Interviewer: The target is the S-layer homology domain-containing protein from Butyricicoccus sp. AM05-1: MTPYPRQWAKRKGHLRFPFLFELLPFPNITREQLAAMLYRYAGEPDGVADLSAYTDAGSVSAYAEKAVQWCVKNGILTGKTSSTLAPKATATRAECAAMLQRFAAL

The starting antibody Fv, numbered sequentially along each chain, is: VH: QVQLQQPGAEVVKPGASVRLSCKASGYTSKLHVSNWVKQRPGQGLEWIGNIVPFFGYVNHNEKFKSKATLTADTSSSTAYMQLSSLTSDDSAVYYCARQTILEPDLEYWGQGTTLTVSS VL: DVQMTQSPASLSVSVGETVTITCRASENIDESLAWYQQKQGKSPQLLVYAADDLAAGVPSRFSGSGSGTQYSLKINSLQSEDFGSYYCQHNFRLTLTFGSGTKLEIK

Designer: All structures and binding effects here come from computation rather than measurement.

Interviewer: What does heavy F54W + light D53E do in the first round?

Designer: Predicted binding is much weaker, so the starting design stays. Heavy F54, in CDR-H2, rests against target L38, Y41, L100 and F103, while light D53 meets target K10. Tryptophan may be too bulky, but the variant has no reliable structure to confirm it.

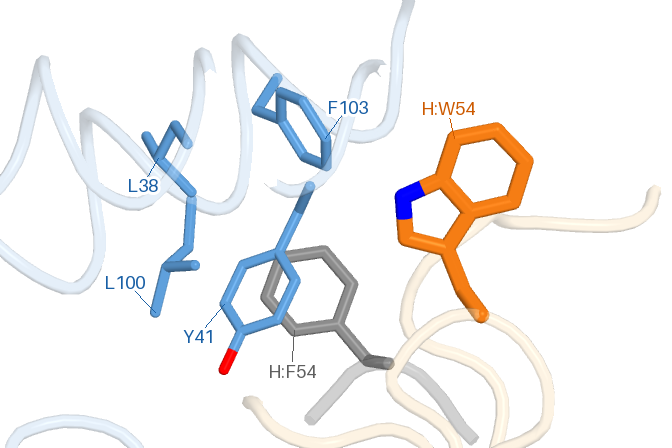
Heavy F54W, with the old side chain gray, the new one orange, and target L38, Y41, L100 and F103 blue. These views use one predicted model apiece and draw its polar contacts as dashes; the text goes by what most predictions agree on, which may be fewer bonds.

Interviewer: And heavy F54I + L102F?

Designer: Predicted affinity rises sharply, and both changes are kept. The binder shifts, with heavy I54 against target M37 and Y41. In CDR-H3, heavy F102 keeps leucine's contacts with target F17 and Q101 and trades A97 for L20, L100 and A104. Shrinking one hydrophobic side chain while enlarging another may fit these helices better, though neither earns the credit alone.

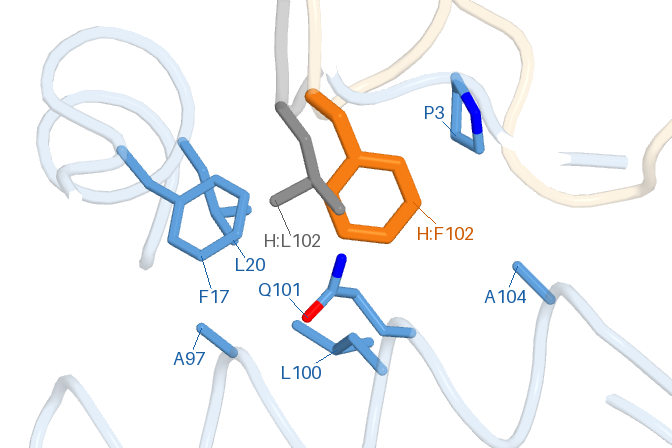
Heavy L102F among target F17, L20, A97, L100, Q101 and A104.

Interviewer: How does heavy S29F + E107K compare with that?

Designer: It is computed to be highly unfavorable and is dropped. Neither original residue touches the target consistently, and the variant cannot be placed reliably, so contacts don't explain it.

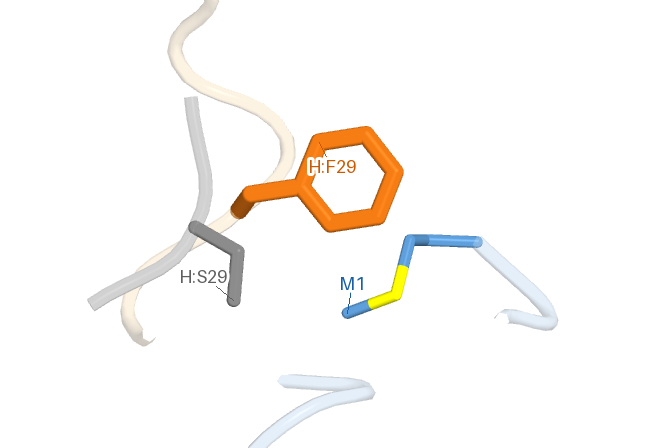
Heavy S29F, overlaid on the earlier design's pose, with target M1.

Interviewer: What about light S32N + L94Y?

Designer: The modelled interaction gets weaker, so neither stays. Light L94, in CDR-L3, lies against target E22 and L23, whereas tyrosine keeps only E22. Light N32 merely grazes target Q7 and R16, perhaps too little to offset the lost hydrophobic contact.

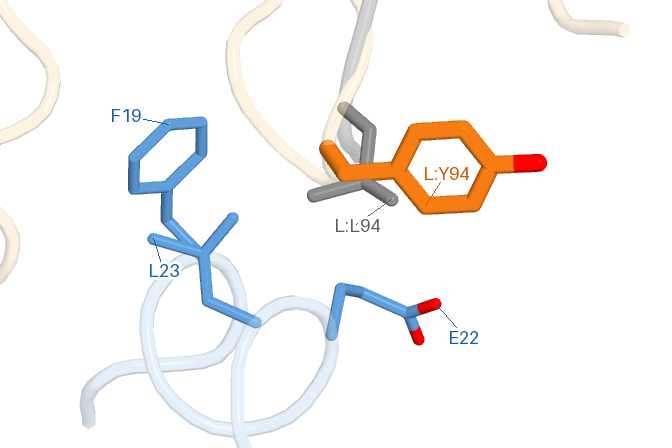
Light L94Y beside target F19, E22 and L23.

Interviewer: And heavy P53L + light D53S?

Designer: Predicted affinity falls steeply, and both are discarded. Heavy P53 only brushes target Y41, as light D53 does target R11. Proline's rigidity may shape CDR-H2, but the variant's placement is too uncertain to tell.

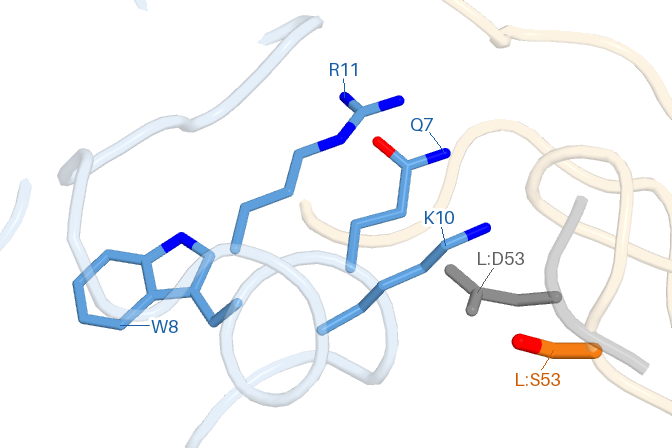
Light D53S with target Q7, W8, K10 and R11.

Interviewer: What comes of heavy Y57L + light N91L?

Designer: The pair is predicted to be damaging and is set aside. Heavy Y57 lies against target L23 and P25 and hydrogen-bonds to the L23 backbone. Leucine's side chain cannot make that bond and hardly reaches L23, a plausible cost. Light 91 just exchanges a faint touch on target F19 for one on P18.

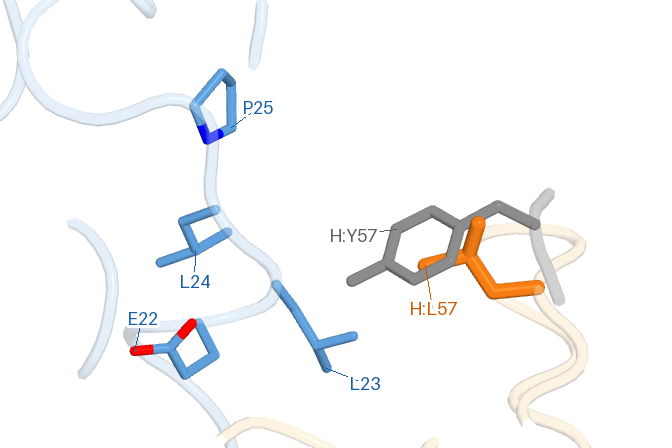
Heavy Y57L beside target E22, L23, L24 and P25.

Interviewer: How about heavy H32P + light D53E?

Designer: Predicted binding is stronger, making this the best design so far. Heavy P32 grazes target Y41, where histidine had no steady contact, and light E53 loses the faint touch on target R11. Heavy K30 gains packing against target A104 and L106, and heavy F102 against target P5. Proline may help indirectly by settling CDR-H1, though its effect isn't isolated.

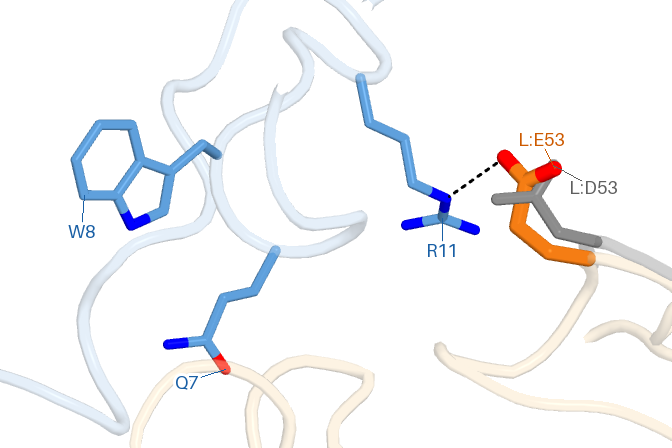
Light D53E with target Q7, W8 and R11.

Interviewer: What does heavy F102D + E107A do?

Designer: Predicted affinity falls, so both revert. The heavy F102 ring contacts target P5, W8, F17, L20, L100, Q101 and A104, while aspartate only skims F19 and Q101. A charge probably suits this largely nonpolar patch poorly, but heavy A107 also loses a salt bridge to target R6.

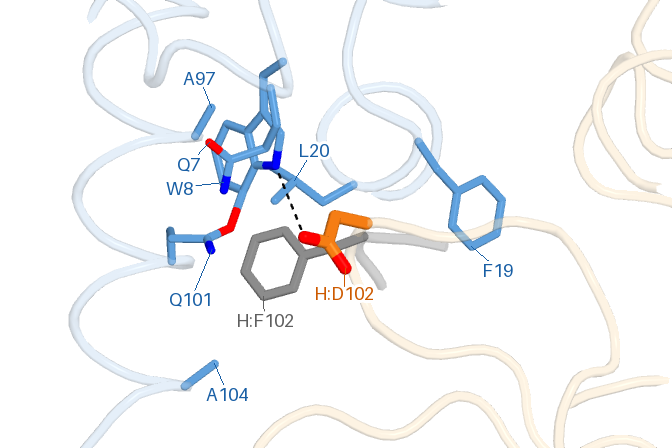
Heavy F102D among target W8, F19, L20, Q101 and A104.

Interviewer: And heavy I54F + Q99N + P104S?

Designer: That is computed to be unfavorable, and none is kept. Heavy F54 adds target L38 and L100 to M37 and Y41, but neighboring heavy F55 loses target F26. Heavy N99 loosens from target F19, and heavy S104 keeps F19 but loses Q7. Extra contacts at one position need not improve the whole.

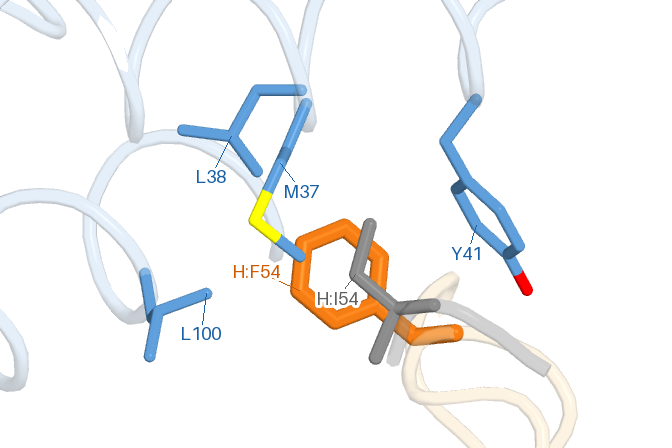
Heavy I54F beside target M37, L38, Y41 and L100.

Interviewer: What happens with heavy F55L + light N91S?

Designer: The modelled interaction gets far weaker, and the pair is dropped. Heavy F55 spans target L23, L24, P25, F26, M37 and L100, whereas leucine reaches only L23, suggesting it is too small for this hydrophobic hollow. Light S91 also loses a marginal contact with target F19.

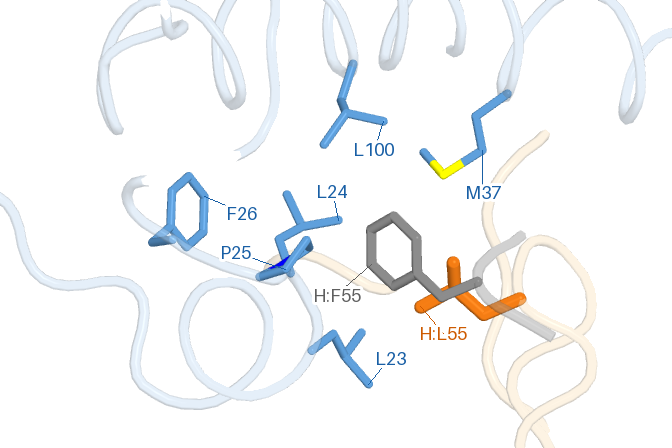
Heavy F55L among target L23, L24, P25, F26, M37 and L100.

Interviewer: And heavy L31W + F55K + P104S?

Designer: Predicted binding is far weaker, so nothing carries over. No dependable structure emerges. Heavy L31 normally nestles among target Y41, L100, F103 and A104, and heavy P104 meets target Q7 and F19. Tryptophan might crowd the former site, while lysine would bring charge into heavy F55's hollow.

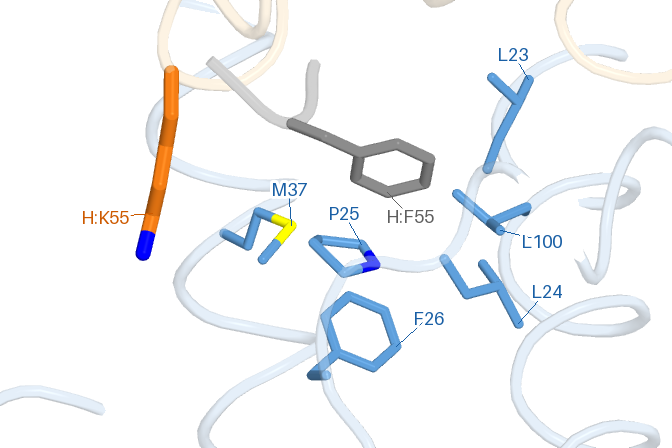
Heavy F55K, overlaid on the earlier design's pose, with target L23, F26, M37 and L100.

Interviewer: How does heavy I101M + D105F fare?

Designer: It is predicted to be severely damaging and is discarded. Heavy M101 retains isoleucine's contacts with target L20 and L23 but loses L100. Heavy F105 replaces a salt bridge to target R6 with a glancing touch on W8. Either loss in CDR-H3 could matter.

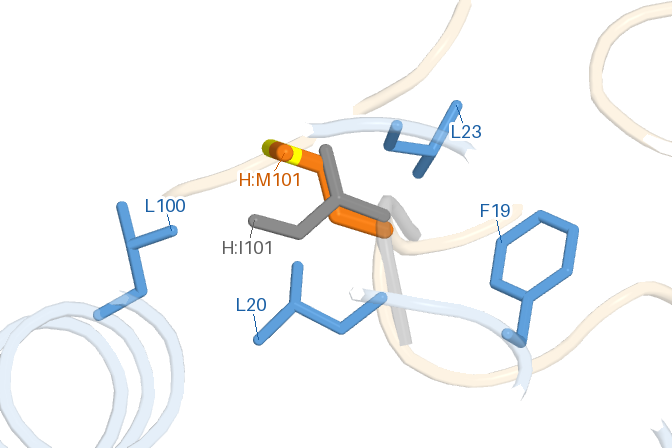
Heavy I101M beside target F19, L20, L23 and L100.

Interviewer: What about heavy K30F + light Y49L?

Designer: Predicted affinity falls a long way, and both revert. Heavy K30 lies along target F103, A104 and L106 and hydrogen-bonds to Y41 and L106. Light Y49, in the framework, meets target R6. Phenylalanine cannot replace lysine's side-chain bond to the target L106 backbone, but without a trustworthy structure the cause stays open.

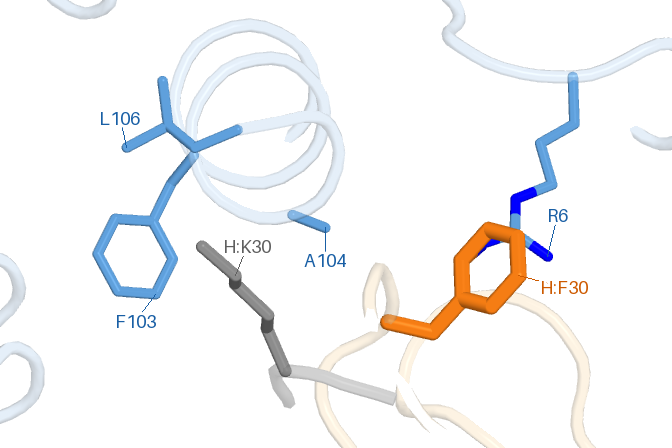
Heavy K30F with target R6, F103, A104 and L106.

Interviewer: And heavy I54F + T100S + E107K?

Designer: The modelled interaction gets weaker, so the best design so far stands. Heavy F54 again adds target L38 and L100, while heavy F55 loses target P25 and heavy Y57 its hydrogen bond. Heavy S100 grazes target F19 as threonine does, and heavy K107 forfeits the salt bridge to target R6. The ring may disturb its neighbors, though it never changes alone.

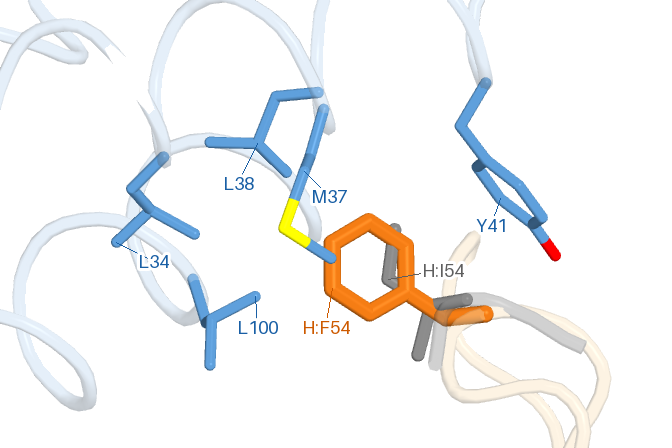
Heavy I54F beside target L34, M37, L38, Y41 and L100.

Interviewer: What does heavy F55W + light D52G give?

Designer: It is computed to be very unfavorable and isn't kept. Tryptophan holds most of phenylalanine's contacts but misses target F26, and heavy I54 loses target M37, possibly through crowding. Light G52 also gives up a salt bridge to target R11.

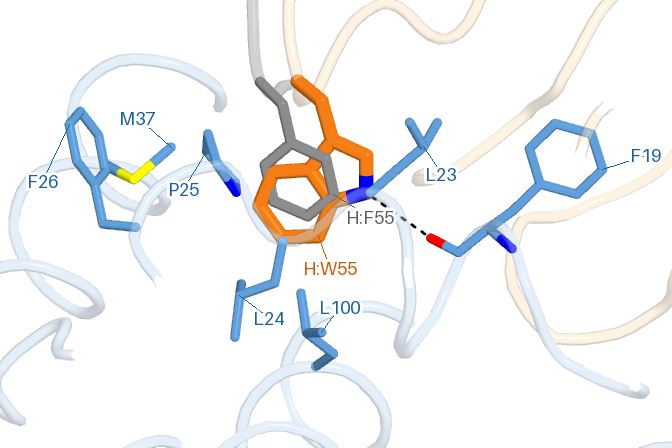
Heavy F55W among target L23, L24, P25, F26, M37 and L100.

Interviewer: And heavy F55H + P104L + D105Q?

Designer: Predicted binding is much weaker, and these revert too. The variant's position is unresolved. Histidine is smaller and more polar than heavy F55, leucine replaces a rigid proline against target Q7 and F19, and glutamine removes a charge paired with target R6. Any could contribute.

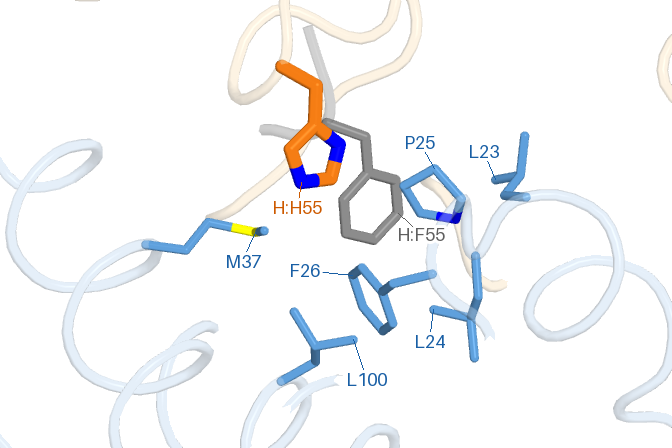
Heavy F55H, overlaid on the earlier design's pose, with target L23, F26, M37 and L100.

Interviewer: How about heavy Q99N + light A50G + light R93G?

Designer: This round is predicted to be advantageous, and all are kept. Heavy N99 loosens from target F19, light G50 loses a backbone hydrogen bond to target R11, and light G93 skims target F19 and E22 as arginine does. Heavy F55 gains target L20, but heavy E103 loses its bonds to target R6. These contacts don't readily explain the gain.

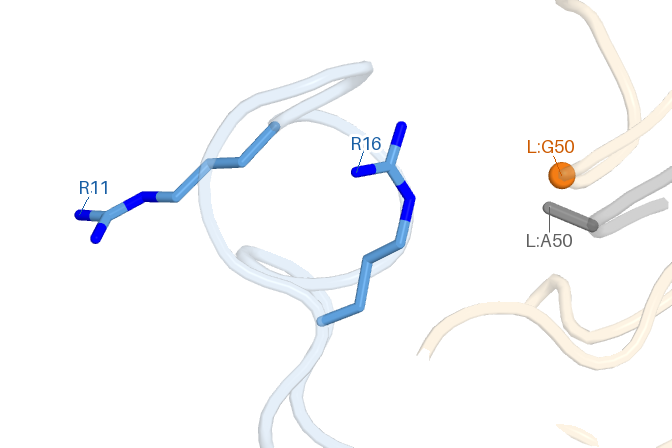
Light A50G with target R11 and R16.

Interviewer: Which design is best overall?

Designer: That one, with predicted binding far stronger than at the start. It carries heavy H32P + F54I + Q99N + L102F and light A50G + D53E + R93G, and its interface is modelled with confidence: VH: QVQLQQPGAEVVKPGASVRLSCKASGYTSKLPVSNWVKQRPGQGLEWIGNIVPIFGYVNHNEKFKSKATLTADTSSSTAYMQLSSLTSDDSAVYYCARNTIFEPDLEYWGQGTTLTVSS VL: DVQMTQSPASLSVSVGETVTITCRASENIDESLAWYQQKQGKSPQLLVYGADELAAGVPSRFSGSGSGTQYSLKINSLQSEDFGSYYCQHNFGLTLTFGSGTKLEIK

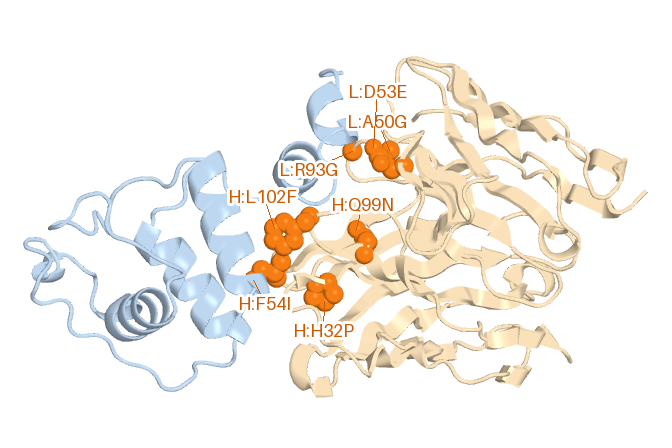
The final complex, with the target pale blue, the binder pale orange, and side chains that differ from the start as orange spheres.

Interviewer: What does this target want from a binder?

Designer: The predictions favor a closely fitted hydrophobic surface, mostly from the heavy chain. They prefer phenylalanine at heavy 55, between the target's L23 to F26 stretch, M37 and L100, and at heavy 102, against target L20, L100, Q101 and A104. Aliphatic heavy L31, I54 and I101 fill in around them, with heavy P104 on target W8 and F19 and light L94 on target L23. At the edges, they favor hydrogen bonds from heavy K30 and Y57, and acidic partners for basic residues, such as light E31 and D52 for target K10.

Because changes always come in groups, individual preferences remain inferences. Still, the predictions argue against resizing heavy 55 or making it polar, aromatic bulk at heavy 54, aspartate at heavy 102, and removing the acids at heavy 105, heavy 107 or light 52.